Nanobody substitutions against a Bradyrhizobium DUF892 family protein

The residue to get your bearings from is a tyrosine on the target's helical surface, which offers both a ring to pack against and a hydroxyl to hydrogen-bond with. The target is a DUF892 family protein from Bradyrhizobium, and the binder is a 125-residue nanobody. All structures and binding effects here are computed, not measured.

Target sequence: MTELEELRYFEHQCLEMAKQSTLPDARRALQILARNYATAAEVLERRAQSANTALAQLFRCLRL

Starting nanobody: EVQLVESGGGVVQPGGSLRLSCAASGFTFGVFLMSWVRQAPGKGPEWVSSISQGEDVILYADSVKGRFTISRDNSKNTLYLQMNSLRPEDTALYYCARDQIRAIFLGELGDSDHSSQGTLVTVSS

Computed backbone of the complex, before any changes:
């Protein structure tokens, strides 16, 4: 499992547990944690997309 | 590979203090919630405390609230636990782990992707 897949898994777990929680404080904490994992996953996605774009542009510059 | 290396344990008298450190490598430290877990002799593992990526969620087990303080330095890939007013029942092997959301809210400690030996804390009465 990649780090991105792990972060999305933990995001999903937090959201599902928040839906099941009957305790308002626990639900709020889980929602904040889900947002933290979603933000972390978005950072890794942007890094991966930027790397792929840089490789594609390098390939075009090298006329491969 | 994920590596977590704990340090700072030792032998202290009741009422004493210790500061534990956890040095992380092999993963992007700042994007994970981090936790401390302990295992006393002859007992199962027990969740102690957790701190979110941006430190906006900090949680403690009831048994340590007001005595322990978790912190992290994402620029140094390091997790900390300041332990004050130590008691004999705090005697355990302490180790850090990534995540542990299920332990926090469901009491279910899971295996983490890490190599960990832990650091021993002994509070002698």
């Amino acid at each position: 499992m990649t780090e991105l897949e792990e972060l999305r898994y933990f995001e999903h777990q937090c959201l599902e547990m928040a839906k099941q929680s009957t305790l308002p404080d626990a639900r709020r904490a889980l929602q904040i944690l889900a947002r933290n994992y979603a933000t972390a996953a978005e950072v890794l996605e942007r890094r991966a997309q930027s790397a792929n774009t840089a490789l594609a542009q390098l390939f075009r510059c090298l006329r491969l | 590979e994920v590596q977590l290396v704990e340090s700072g344990g030792g032998v202290v008298q009741p009422g004493g203090s210790l500061r534990l450190s956890c040095a992380a490598s092999g993963f992007t430290f700042g994007v994970f919630l981090m936790s401390w877990v302990r295992q006393a002799p002859g007992k199962g593992p027990e969740w102690v405390s957790s701190i979110s990526q941006g430190e906006d969620v900090i949680l403690y087990a009831d048994s340590v609230k007001g005595r322990f303080t978790i912190s992290r330095d994402n620029s140094k890939n390091t997790l900390y636990l300041q332990m004050n007013s130590l008691r004999p029942e705090d005697t355990a092997l302490y180790y850090c782990a990534r995540d542990q959301i299920r332990a926090i809210f469901l009491g279910e400690l899971g295996d983490s992707d890490h190599s960990s030996q832990g650091t021993l804390v002994t509070v002698s009465s």

Numbering is sequential along each chain, not an antibody scheme, and residues belong to the nanobody unless marked as the target's. In the starting model, Leu33, Asp99 and Ile101 meet that tyrosine, target Tyr37. Val31, Phe32 and Phe105 cover hydrophobic surface, while Thr28, Arg98 and Asp56 make polar contacts with target Glu3, Glu6 and Asn36, respectively. Each design is compared with the best so far, the working design.

1. The variant with Asp99 to Met and Phe105 to Tyr loses a great deal of predicted affinity. It has no reliable pose, so only the old contacts offer clues. Met probably forfeits the hydrogen bond to target Tyr37, and Tyr brings a hydroxyl to the greasy patch of target Met17, Ala26, Ala29, Leu30 and Leu33.

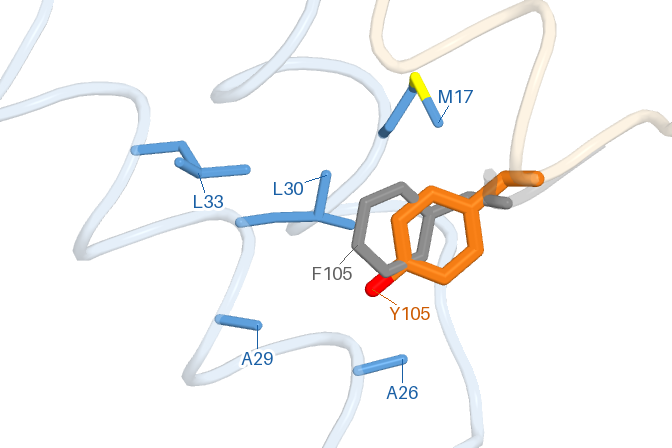
Phe105 to Tyr, old side chain gray and new one orange, with target Met17, Ala26, Ala29, Leu30 and Leu33 in blue. Only one of the repeated predictions is pictured each time, with dashes for its possible hydrogen bonds; the discussion ignores those that don't recur across predictions.

2. Binding is evaluated for Asp56 to Leu with Leu106 to Met, a pair predicted to hurt it badly. The model cannot place this nanobody with confidence. Met keeps a hydrophobic side chain available for target Met17, so the likelier trouble is that Leu cannot reproduce Asp56's hydrogen bond to target Asn36.

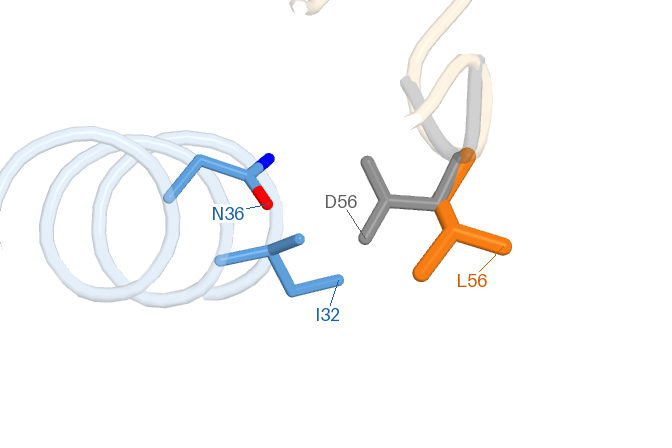
Asp56 to Leu, laid onto the earlier pose beside target Ile32 and Asn36.

3. Flagging Gly54 to Asn with Arg102 to Lys: probably tighter than the working design, by prediction. Gly54 has no steady contact, whereas Asn grazes target Asn36. Arg102 only brushes target Gln13 and Met17, while Lys settles against that glutamine. Either closer contact could explain the gain, and both substitutions are carried forward.

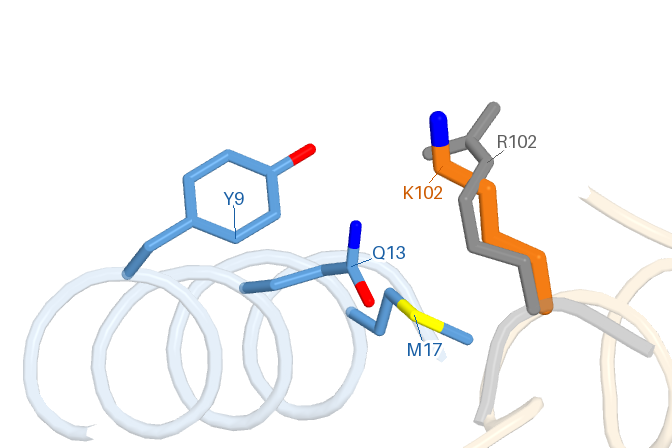
Arg102 to Lys with target Tyr9, Gln13 and Met17.

4. Following Leu33 to Asp and Arg98 to Leu, the nanobody is expected to bind far more weakly. No convincing complex emerges. The first puts a charge where the nanobody leans on the target's own Leu33, and the second removes the salt bridge to target Glu6. Either could be costly.

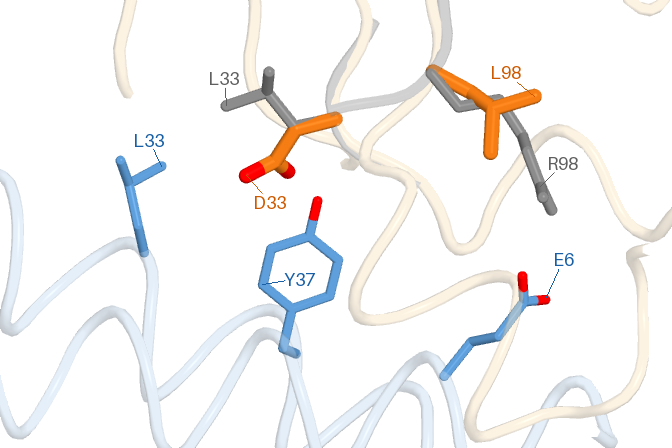
Leu33 to Asp and Arg98 to Leu on the earlier pose, with target Glu6, Leu33 and Tyr37.

5. Modelled with the target, the variant with Asn54 to Ser and Leu106 to Met is seemingly a stronger binder. Where Asn only grazes target Asn36, Ser hydrogen-bonds to it, including through backbone. Met106 covers target Met17 as Leu does, and Ile101 picks up target Phe10. The new hydrogen bonding is a plausible cause, though not isolated. Both substitutions join the working design.

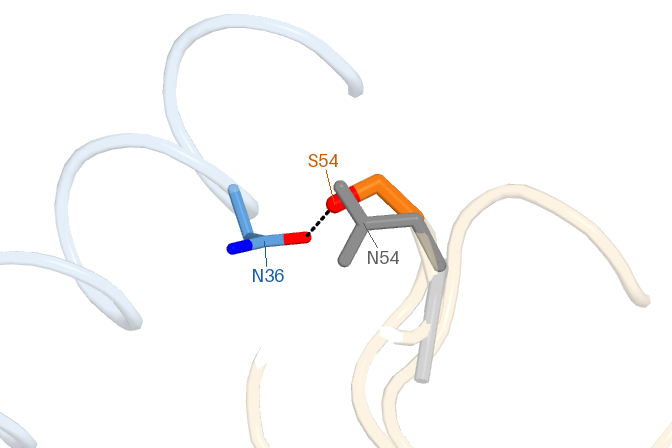
Asn54 to Ser beside target Asn36.

6. The variant with Gln53 to Ile and Asp99 to Trp suffers a large drop in computed affinity. Its placement is uncertain. Gln53 normally rests against target Asn36, and Asp99 sits against target Phe10 while bonding to target Tyr37, in a space that may be too small for an indole.

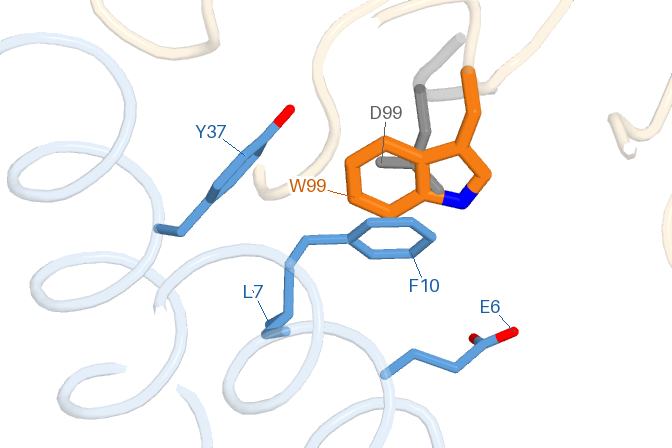
Asp99 to Trp with target Glu6, Leu7, Phe10 and Tyr37.

7. Evaluated together, Phe32 to Tyr and Arg98 to Asn severely hurt predicted binding. There is no trustworthy pose to inspect. Phe32 lies against target Glu3, Glu6 and Leu7, where an extra hydroxyl may not fit, and short, neutral Asn cannot replace Arg98's salt bridge to target Glu6.

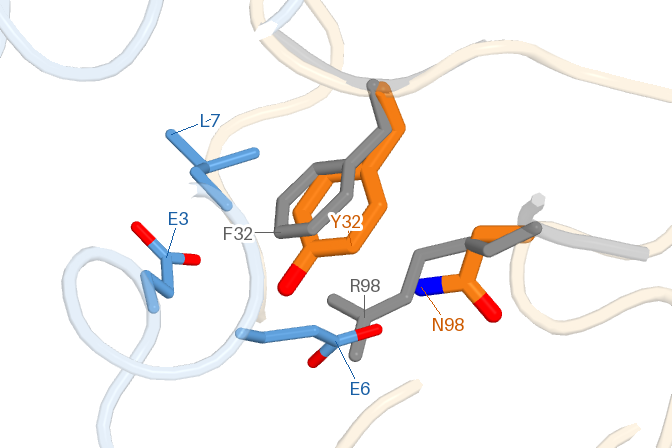
Phe32 to Tyr and Arg98 to Asn on the earlier pose, with target Glu3, Glu6 and Leu7.

8. Flagging Val31 to Phe with Asp56 to Ser: probably much looser than the working design, according to the model. The docking is unresolved. Phe needs more room than Val against target Leu7, Ala40 and Leu44, and Ser may not reach target Asn36 as Asp does. This pair cannot separate those explanations.

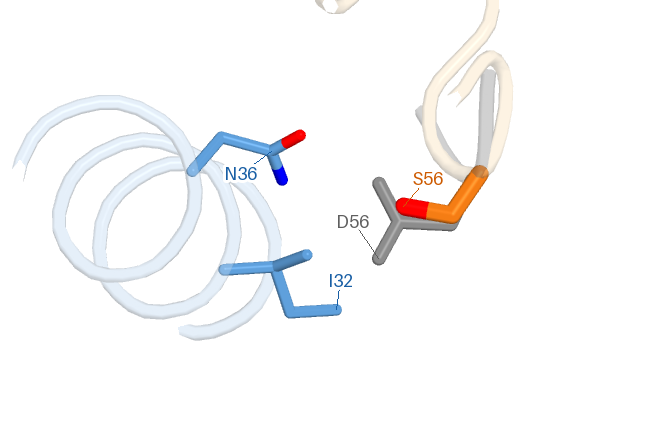
Asp56 to Ser on the earlier pose, with target Ile32 and Asn36.

9. Following Ser54 to Asn and Ile101 to Leu, the nanobody is predicted to bind more weakly. Asn still hydrogen-bonds to target Asn36, but the backbone bond goes. Leu keeps target Phe10, Cys14 and Met17 yet loses target Tyr37, suggesting that side-chain branching matters even at equal size.

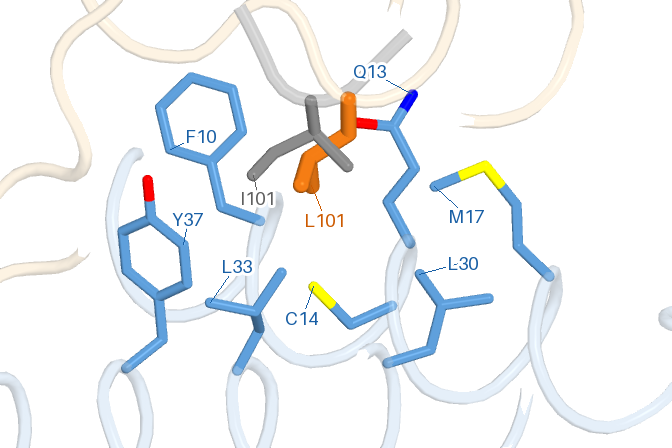
Ile101 to Leu among target Phe10, Cys14, Met17 and Tyr37.

10. The variant with Gln53 to Val and Val57 to Ile looks a far weaker binder when modelled. It finds no dependable pose. Val removes the long polar side chain lying against target Asn36, and Ile adds bulk against target Ile32 and Leu33. Both designs with a branched hydrophobic residue at 53 fare badly, which casts suspicion there.

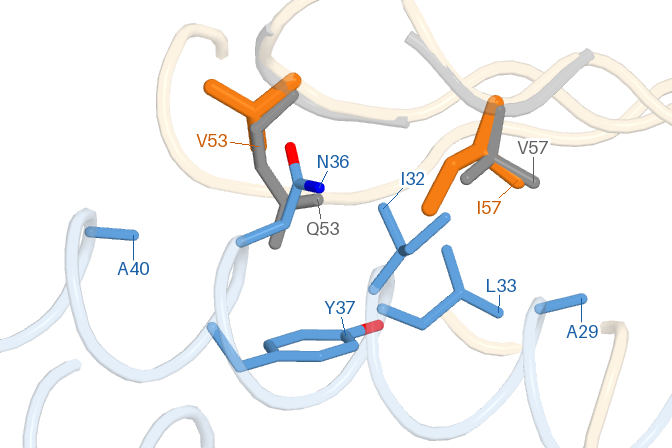
Gln53 to Val and Val57 to Ile on the earlier pose, with target Ile32, Leu33 and Asn36.

11. The variant with Asp56 to Asn and Met106 to Gln loses much of its expected affinity. The binding mode is unclear. Asn could in principle still bond to target Asn36, so that contact alone doesn't explain the drop. The lost charge may matter, as may a more polar neighbour for target Met17.

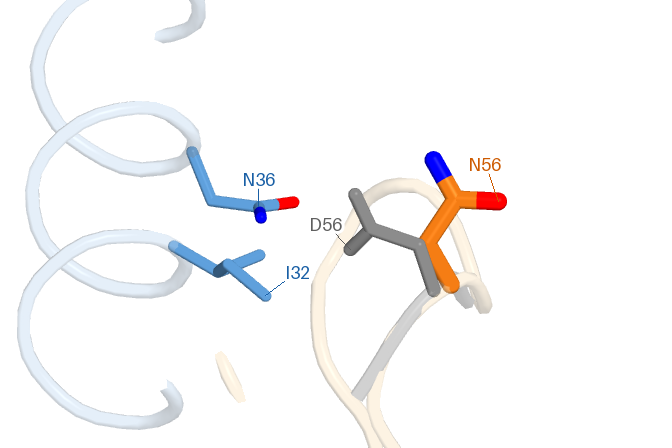
Asp56 to Asn on the earlier pose, near target Ile32 and Asn36.

12. Binding is computed for Phe32 to Ser with Ser54 to Asn, which hurts it greatly. No pose stands out as credible. Ser presumably leaves a gap where the ring covers target Glu3, Glu6 and Leu7, while the return to Asn risks the backbone hydrogen bond with target Asn36.

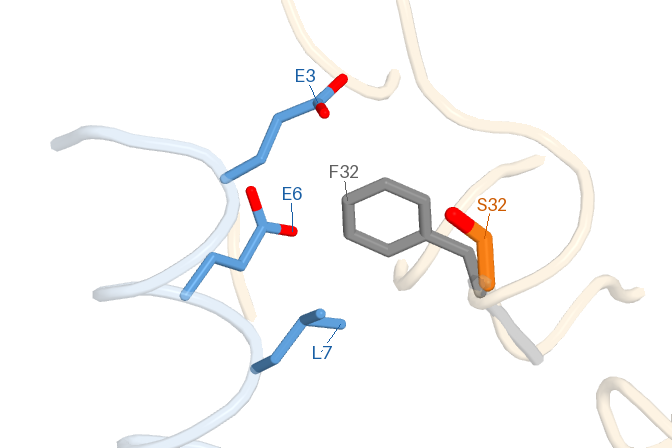
Phe32 to Ser on the earlier pose, with target Glu3, Glu6 and Leu7.

13. Flagging Ile101 to Leu with Phe105 to Trp: probably far looser, on the prediction. The model cannot settle on a complex. The original residues cover adjoining hydrophobic surface and share target Met17. Leu101 still allows a pose in design 9, so crowding by the larger Trp is a reasonable suspect.

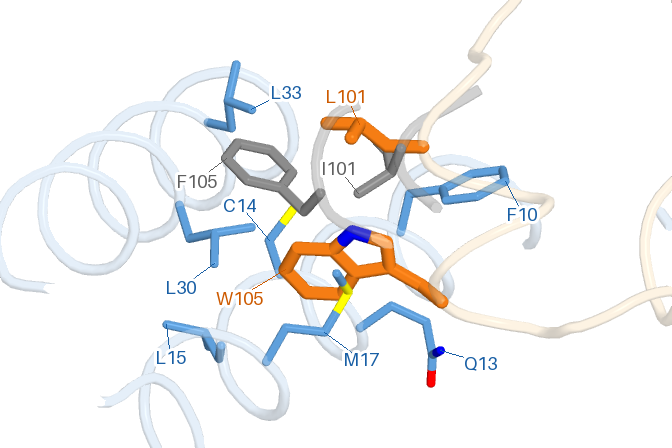
Ile101 to Leu and Phe105 to Trp on the earlier pose, with target Phe10, Cys14, Met17, Leu30 and Leu33.

14. Following Ser52 to Val and Asp99 to Ser, modelled binding is far weaker. The pose is too uncertain to read. Ser52 just skims target Leu33 and Asn36, where Val might crowd its neighbours. Replacing Asp99 removes a charge near target Glu6 but alters the partner of target Phe10 and Tyr37. The contacts don't identify a culprit.

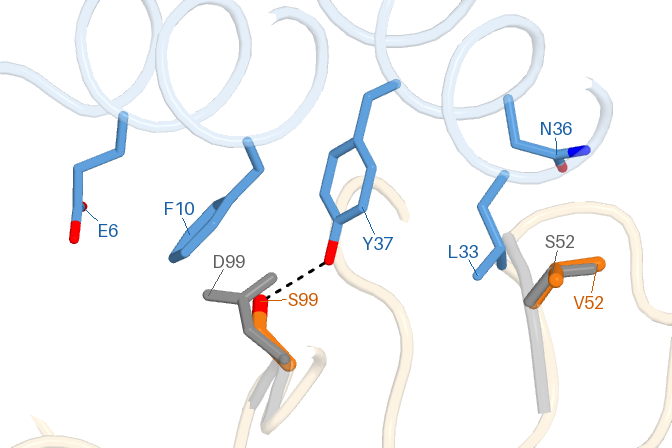
Ser52 to Val and Asp99 to Ser with target Glu6, Phe10, Leu33, Asn36 and Tyr37.

15. Modelled in complex, the variant with Phe32 to Lys and Val57 to Ala is seemingly a much weaker binder. It docks differently: Lys32 forms a salt bridge with target Glu6 in place of the ring's packing, and position 57 moves from target Ile32 and Leu33 to target Leu7. The new charge pair apparently cannot make up for the original hydrophobic fit.

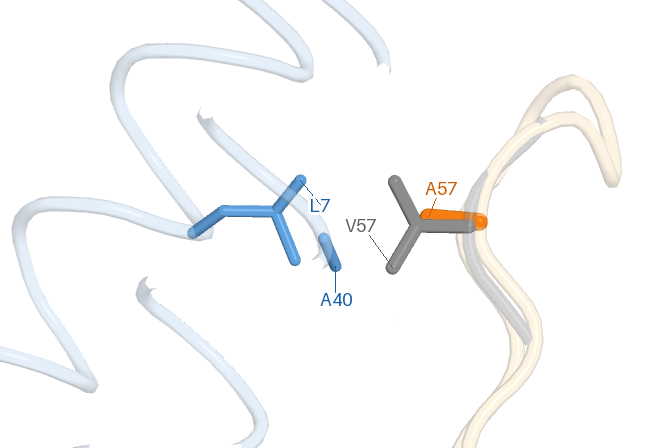
Val57 to Ala, with the old binder laid onto the new pose, near target Leu7 and Ala40.

16. The variant with Ser52 to His and Asp56 to Glu loses predicted affinity heavily. It lacks a well-defined pose. Both side chains grow beside target Asn36, so His may crowd the site and Glu may overshoot the hydrogen bond that Asp makes. Keeping the negative charge is not enough in this pairing.

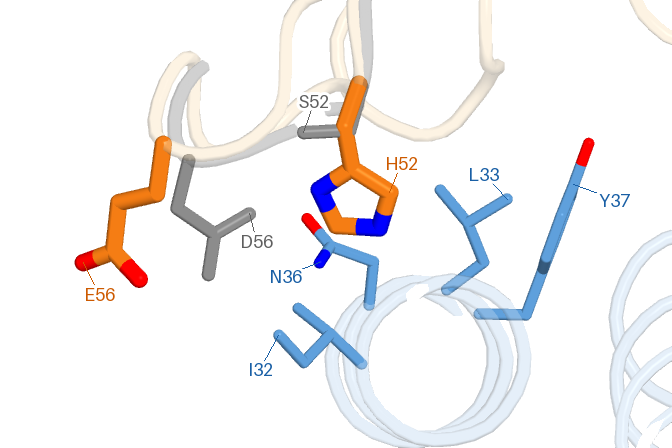
Ser52 to His and Asp56 to Glu on the earlier pose, with target Ile32, Leu33, Asn36 and Tyr37.

17. Evaluated as a pair, Val31 to Leu and Met106 to Asn neither help nor hurt predicted binding appreciably. Leu covers the same target Leu7, Ala40 and Leu44, while Asn keeps only a glancing contact with target Met17. Elsewhere, Phe32 takes over target Phe10 from Ile101, Leu33 gains a backbone hydrogen bond to target Tyr37, and Lys102 meets target Gln13. These shifts may cancel, and the working design stays unchanged.

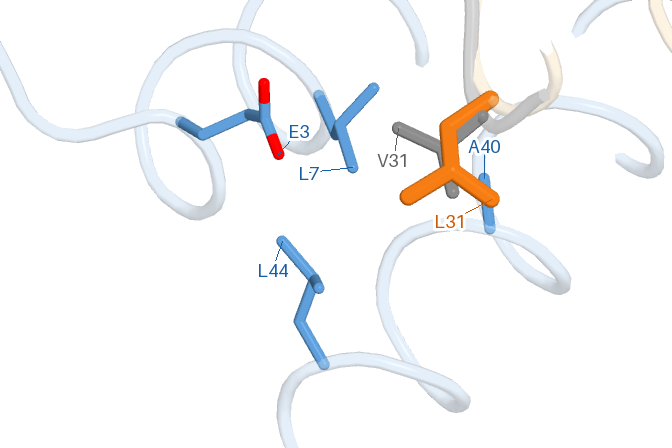
Val31 to Leu with target Glu3, Leu7, Ala40 and Leu44.

18. Flagging Val57 to Ile with Asp99 to Gly: probably looser than the working design, as computed. Ile adds target Ala29 to its contacts with target Ile32 and Leu33, and Phe32 gains target Phe10. Gly, however, gives up both the packing against target Phe10 and the hydrogen bond to target Tyr37, which likely outweighs those additions.

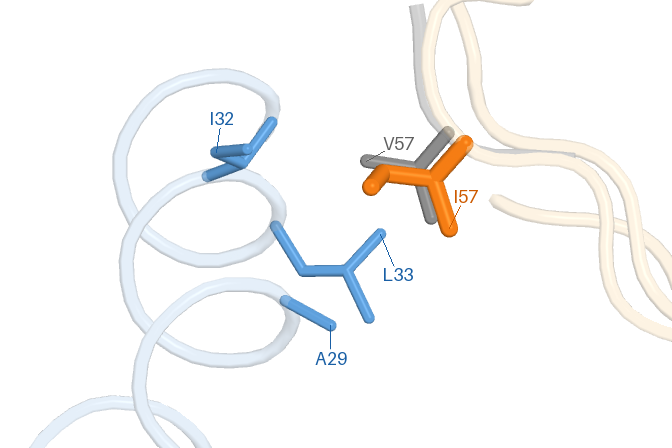
Val57 to Ile with target Ala29, Ile32 and Leu33.

19. Following Val31 to Phe and Asp99 to Ser, the nanobody is predicted to bind more strongly. Phe keeps target Leu7, Ala40 and Leu44 and reaches target Val43. Ser holds on to target Phe10 and the hydrogen bond to target Tyr37, without a like charge near target Glu6. Phe32 again takes over target Phe10 from Ile101, and Leu33 regains its backbone bond to target Tyr37. Neither substitution can be credited alone, and both are kept. In hindsight, their partners in designs 8 and 14, Ser56 and Val52, look the likelier liabilities.

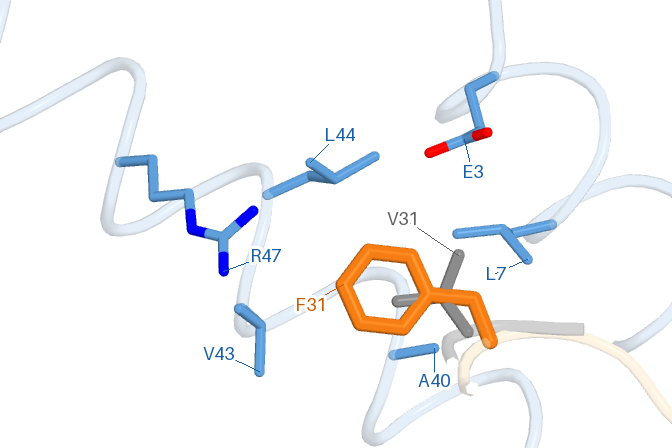
Val31 to Phe with target Leu7, Ala40, Val43 and Leu44.

Design 19 is the best overall, with a confidently modelled interface and far better predicted binding than the start. Its net substitutions are Val31 to Phe, Gly54 to Ser, Asp99 to Ser, Arg102 to Lys and Leu106 to Met.

Final nanobody: EVQLVESGGGVVQPGGSLRLSCAASGFTFGFFLMSWVRQAPGKGPEWVSSISQSEDVILYADSVKGRFTISRDNSKNTLYLQMNSLRPEDTALYYCARSQIKAIFMGELGDSDHSSQGTLVTVSS

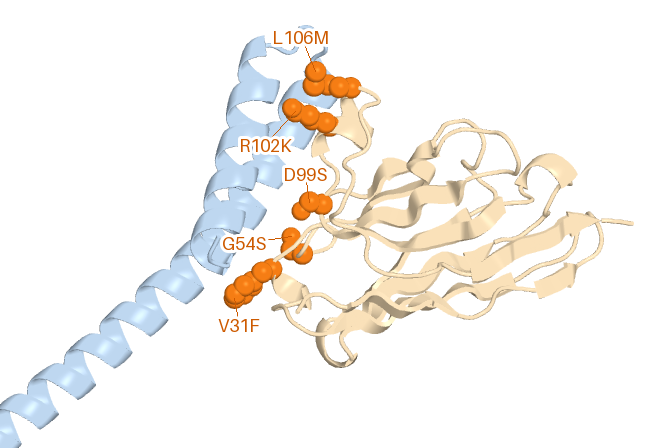
The whole final complex, target pale blue and nanobody pale orange, with side chains that differ from the start as orange spheres.

So what does this target want? The predictions favor well-fitted hydrophobic cover: Phe31 and Phe32 around target Leu7, Leu33 and Val57 against target Leu33, and Ile101, Phe105 and Met106 around target Met17, with Lys102 alongside. At 99 they favor a small, neutral side chain that still hydrogen-bonds to target Tyr37. They also favor Thr28 and Arg98 facing target Glu3 and Glu6, and polar Gln53, Ser54 and Asp56 around target Asn36.

The cautions come from paired substitutions, so individual blame is tentative. The predictions argue against replacing Phe32, Asp56 or Arg98, enlarging Ser52 or Phe105, putting a negative charge at 33 or a branched hydrophobic residue at 53, and making 99 either bulky or glycine.